# Side-chain swaps in an antibody Fv against a bacterial transcriptional regulator

The target was a bacterial transcriptional regulator, whose residues carry no prefix here: MSIRCEVTIRLDKCALFFKALSDETRRKIIELLKKQEMCVSEIVDNFSMAQPSITHHLSILKNAGLVDCKKVGKQVYYFVDCCCLEDCCKEIMKRFEVNL

The starting Fv had heavy (H:) and light (L:) chains, each numbered sequentially: VH: DVQLQESGPSLVKPSQTLSLTCSVTGDSVTSKLRSWIRKFPGNRLEYMGYVTAFGEIGYNPSLKSRISITRDTSKNQYYLDLNSVTTEDTATYYCANRPASYWGQGTLVTVSA VL: DIVLTQSPATLSVTPGNSVSLSCRASQSIDRELHWYQQKSHESPRLLIKYATELESGIPSRFSGSGSGTDFTLSINSVETEDFGMYFCQQGYEPPYTFGGGTKLEIK

Every structure and every effect on binding described here was predicted by computation rather than measured.

## Round 1: H:T52G and H:F54S

Together, H:T52G and H:F54S were predicted to diminish binding relative to the starting Fv, which remained the template. In CDR-H2, H:F54 had rested against K28, E31, L32 and F47, while H:T52 only grazed N46. The variant could not be placed reliably. Losing the ring's nonpolar surface was a plausible cause, although glycine may also have loosened the loop.

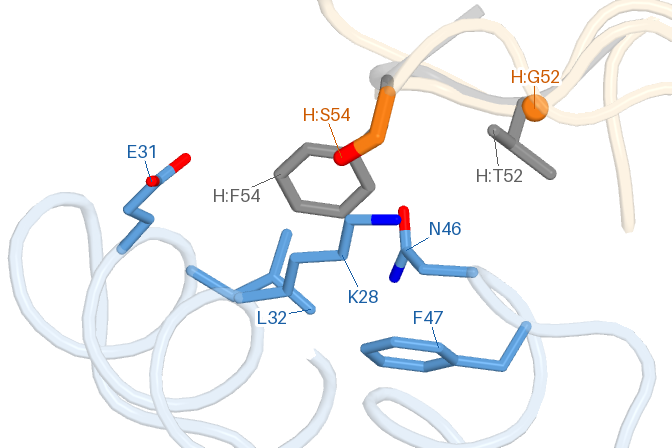
H:T52G and H:F54S overlaid on the earlier pose, with old side chains gray, new ones orange, and target K28, E31, L32, N46 and F47 blue. The close-ups each come from a single predicted structure, whose polar contacts are dashed; the text follows the consensus of the predictions, so the two can differ.

## Round 2: L:Y96W

The swap L:Y96W was predicted to boost binding and entered the template. In CDR-L3, tyrosine had hydrogen-bonded to the F47 backbone; tryptophan lay against S48 instead, and H:L33 gained contact with N46. The broader ring probably filled this space well enough to outweigh the lost bond.

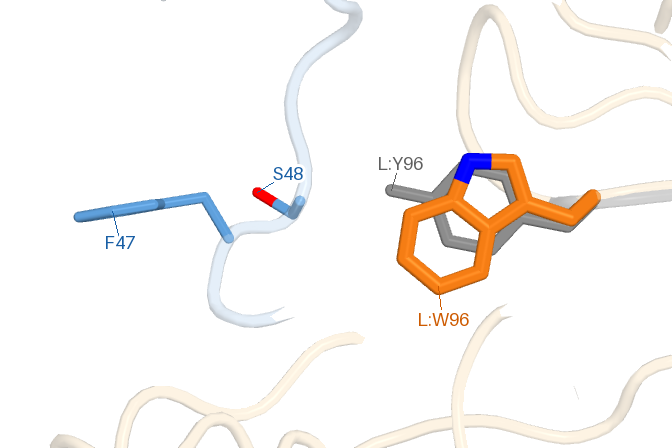
L:Y96W beside target F47 and S48, with the old binder overlaid on the new pose.

## Round 3: L:Y92I and L:W96Y

Pairing L:Y92I with the reversion L:W96Y diminished predicted binding, so the template stood. Isoleucine kept the contact with A50, and the restored tyrosine met S48 and hydrogen-bonded to its backbone. H:L33 exchanged N46 for S48 and a backbone bond to D45, while H:P99 lost D45. Given round 2, giving up tryptophan probably contributed.

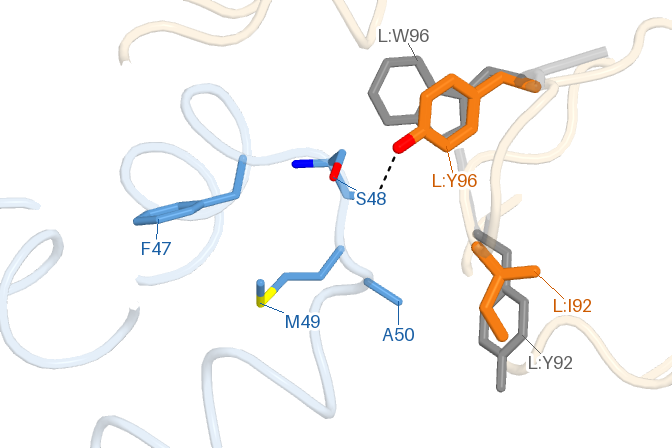
L:Y92I and L:W96Y along target F47, S48, M49 and A50.

## Round 4: H:T52D and L:G91S

H:T52D with L:G91S boosted predicted binding, and both were carried forward. Neither made much contact: H:D52 brushed N46 and F47, and L:S91 just reached A50. H:L33 left N46 for F47 and S48 and formed a main-chain hydrogen bond with D45, which H:P99 no longer contacted. Much of that shift had also accompanied the decline in round 3, so it could not alone explain the gain.

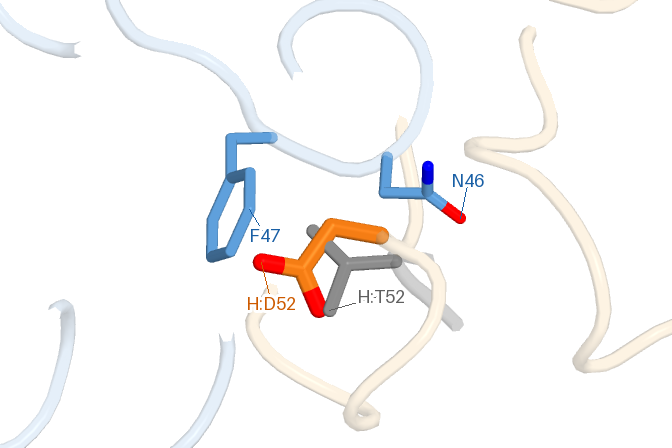
H:T52D near target N46 and F47.

## Round 5: H:R98M and L:Y50H

With H:R98M and L:Y50H, predicted binding diminished sharply, and neither was kept. From CDR-H3, H:R98 had hydrogen-bonded to the backbone of V44, F47 and M49, where a target helix gave way to a loop. In CDR-L2, L:Y50 had leaned on S41 and V44 and bonded to D45. No dependable pose emerged. Methionine cannot donate arginine's bonds to carbonyl oxygens, a likely part of the loss.

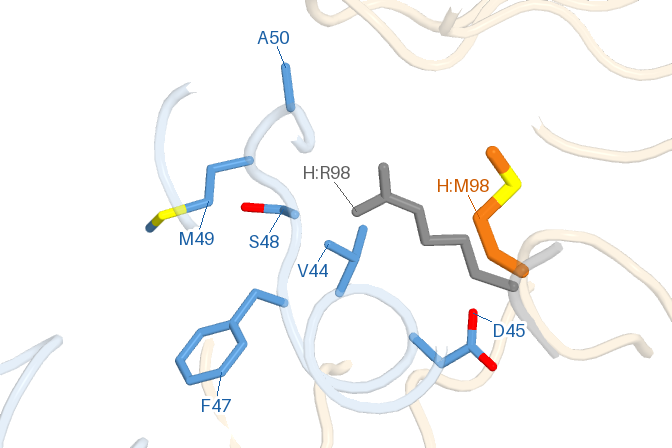
H:R98M beside target V44, D45 and F47 through A50.

## Round 6: H:F54L and L:Y50T

The combination of H:F54L and L:Y50T was predicted to diminish binding greatly and was dropped. Leucine retained K28 and F47 but traded L32 for E24 and T25. Threonine only skimmed S41 and Q51, without tyrosine's bond to D45. The bonds from H:L33 to D45 and H:Y50 to S48 also disappeared, suggesting that the smaller side chains seated the Fv differently.

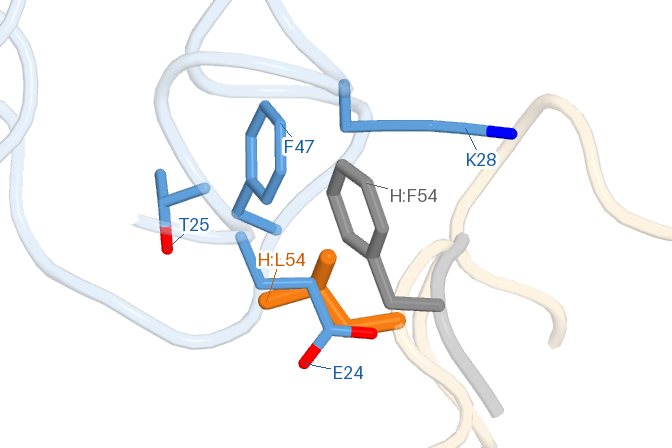
H:F54L among target E24, T25, K28 and F47, with the old binder overlaid on the new pose.

## Round 7: H:L33Y and H:F54H

Introducing H:L33Y and H:F54H strongly diminished predicted binding, leaving the template unchanged. In CDR-H1, H:L33 had fitted against F47 and S48 while its backbone held D45. The variant's placement was too uncertain to read contacts from. Tyrosine may have crowded that spot, and polar histidine may have suited L32 and F47 poorly.

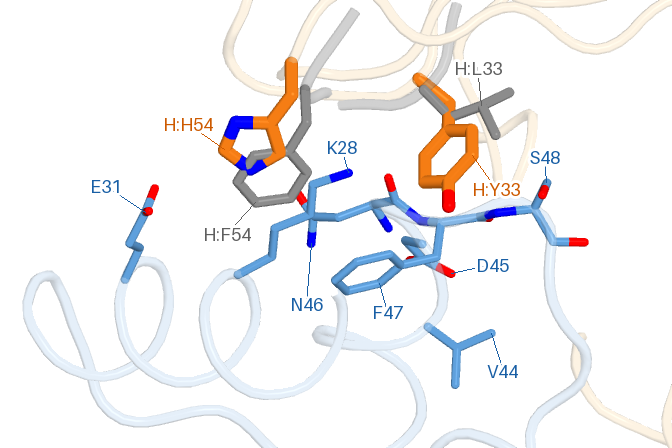
H:L33Y and H:F54H overlaid on the earlier pose, near target K28, E31 and V44 through S48.

## Round 8: H:K32G

On its own, H:K32G was predicted to boost binding, and it joined the template. Lysine and glycine alike made only glancing contact with D45 and N46, so the contacts did not explain the gain. Glycine may have let CDR-H1 adopt a more comfortable backbone conformation next to H:L33.

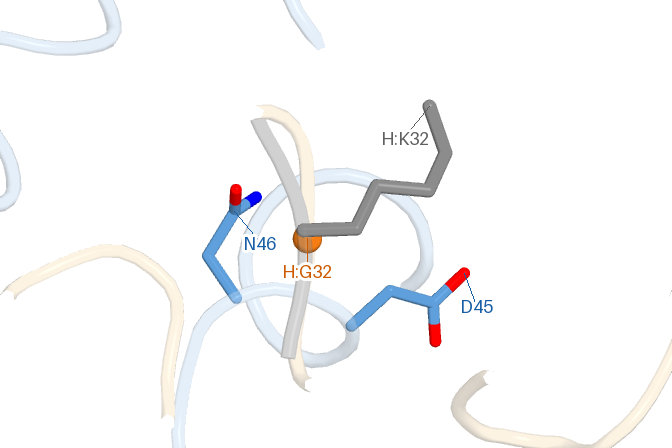
H:K32G next to target D45 and N46.

## Round 9: H:A53Y and H:F54D

H:A53Y plus H:F54D brought a steep fall in predicted binding and was set aside. H:A53 had nestled against N46, joined to it by a main-chain hydrogen bond. The variant had no trustworthy pose. Tyrosine was possibly too bulky for that close approach, while aspartate would have put a charge beside nonpolar L32 and F47.

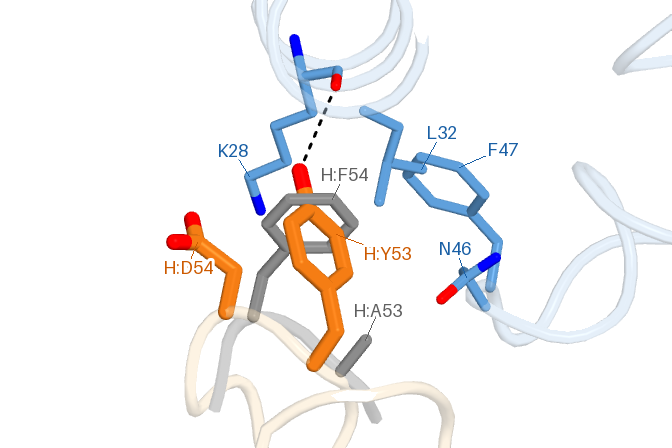
H:A53Y and H:F54D with target K28, L32, N46 and F47.

## Round 10: H:R98N and L:E32W

When H:R98N was combined with L:E32W, predicted binding was much diminished, and the template stayed. In CDR-L1, glutamate had contacted A50 and Q51; tryptophan spread across V40, S41, V44 and Q51, and both it and L:Y92 bonded to Q51. Asparagine, however, scarcely reached D45 and lost arginine's backbone bonds. The bonds from H:L33 to D45 and H:Y50 to S48 went too. The added light-chain contact apparently could not compensate.

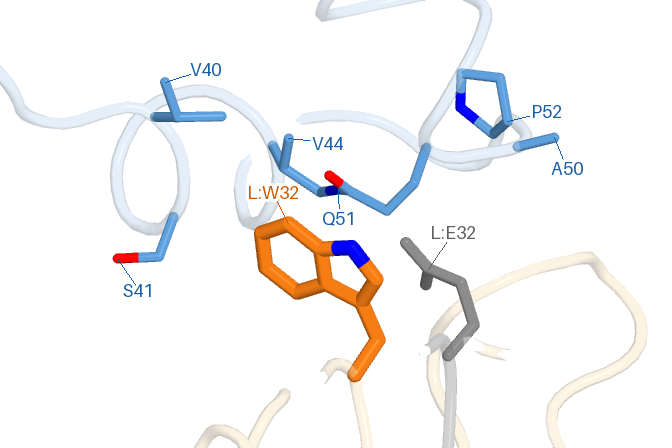
L:E32W among target V40, S41, V44, A50, Q51 and P52.

## Round 11: H:L33F

The single swap H:L33F was predicted to diminish binding severely and was discarded. Phenylalanine kept F47 and S48 and added N46, but the main-chain bond to D45 vanished, and H:A53 lost its hold on N46. New contacts from H:F54 to E31, and from H:R98 and H:P99 to D45, did not rescue it. The ring probably wedged the backbones apart.

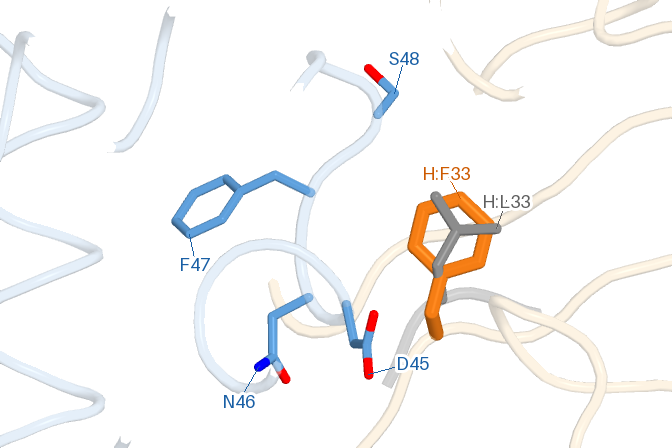
H:L33F against target D45, N46, F47 and S48.

## Round 12: H:S31R

H:S31R left predicted binding essentially unchanged and was not adopted. This CDR-H1 serine had only brushed N46, and arginine added just a passing contact with Q36. The neighbouring H:G32 backbone gained a hydrogen bond to N46, without evident benefit.

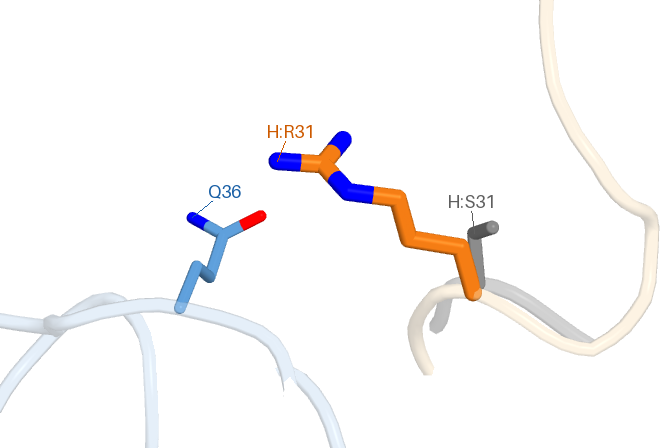
H:S31R near target Q36.

## Round 13: H:S31V

At the same position, H:S31V was predicted neither to boost nor to diminish binding appreciably, so serine stayed. Valine likewise grazed N46, and the H:G32 bond appeared again. Tolerance of such different side chains suggested a peripheral position.

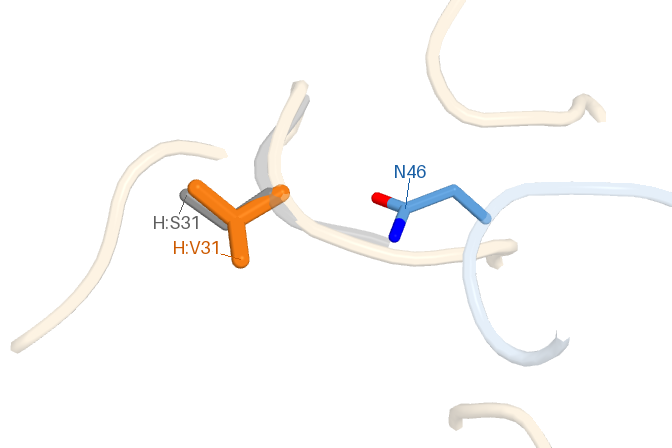
H:S31V near target N46.

## Round 14: H:R98H

Predicted binding after H:R98H was greatly diminished, and the template kept arginine. Histidine made only faint contact with D45 and F47, with no bonds to the V44, F47 and M49 backbone. It probably lacked the reach and donor geometry of the guanidinium group. This round isolated the position, supporting the inference that losing arginine had hurt in rounds 5 and 10.

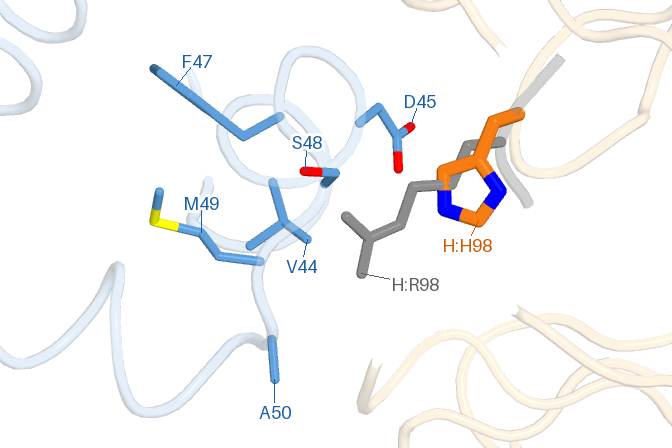
H:R98H beside target V44, D45 and F47 through A50.

## Round 15: H:A100M and L:P94T

Jointly, H:A100M and L:P94T were predicted to boost binding, giving a new template. Neither alanine nor methionine in CDR-H3 touched the target consistently, and threonine in CDR-L3 skimmed S48 as proline had. H:R98 gained contact with D45, while L:E32 lost its packing against Q51 and L:Y50 its bond to D45. These contacts offered no clear explanation, and neither swap could be credited alone.

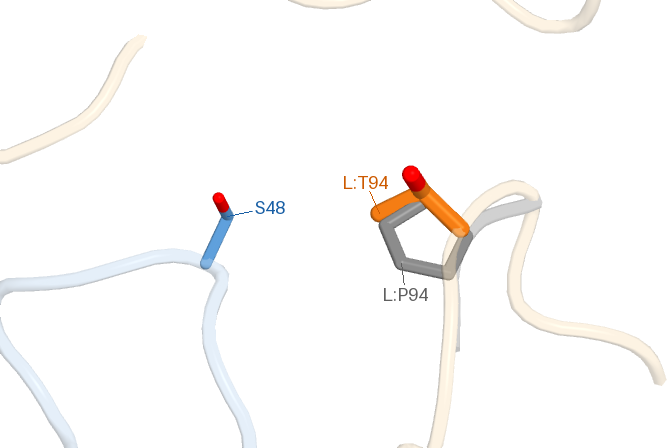
L:P94T next to target S48.

## Round 16: H:F54Y

Adding a hydroxyl through H:F54Y diminished predicted binding, so phenylalanine remained. Tyrosine preserved the contacts with K28, L32 and F47 and added a hydrogen bond to the K28 backbone, while L:E32 settled against Q51 again. The contacts did not account for the decline; desolvating the hydroxyl may have cost more than its bond returned.

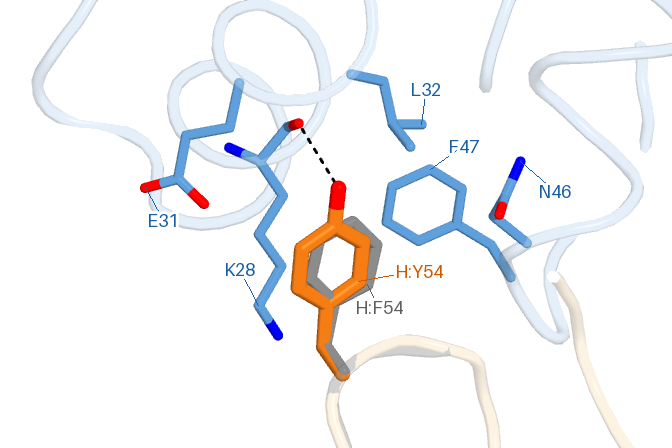
H:F54Y among target K28, E31, L32, N46 and F47.

## The final design

The best design was the round 15 template, carrying H:K32G, H:T52D, H:A100M, L:G91S, L:P94T and L:Y96W. Its interface was modelled with confidence, and its predicted binding was far better than at the start.

Its sequence was: VH: DVQLQESGPSLVKPSQTLSLTCSVTGDSVTSGLRSWIRKFPGNRLEYMGYVDAFGEIGYNPSLKSRISITRDTSKNQYYLDLNSVTTEDTATYYCANRPMSYWGQGTLVTVSA VL: DIVLTQSPATLSVTPGNSVSLSCRASQSIDRELHWYQQKSHESPRLLIKYATELESGIPSRFSGSGSGTDFTLSINSVETEDFGMYFCQQSYETPWTFGGGTKLEIK

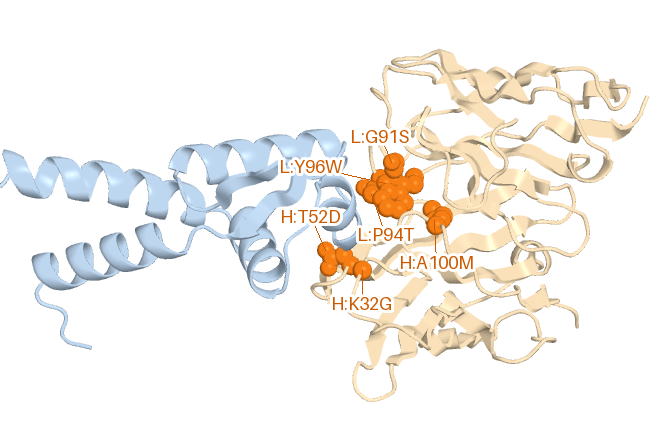
The final complex, with the target pale blue, the binder pale orange and side chains that differ from the start as orange spheres.

## What this target wants from a binder

The predictions favored a close grip on the target backbone from V44 to Q51. That meant arginine at H:98, bonding to V44, F47 and M49, and modest side chains at H:L33 and H:A53, apparently leaving room for main-chain bonds with D45 and N46. Aromatic H:Y50 and L:W96 lay against S48, while L:E32 and L:Y50 met A50 and Q51. The patch formed by K28, L32 and F47 was best served by phenylalanine at H:54, with H:E56 forming a salt bridge to K28 nearby.

They disfavored replacing H:R98, putting an aromatic ring at H:33, or adding polarity at H:54, even when new contacts appeared. Beyond L:Y96W, the predicted gains came from positions with little direct contact, such as glycine at H:32, while the central side chains stayed intact.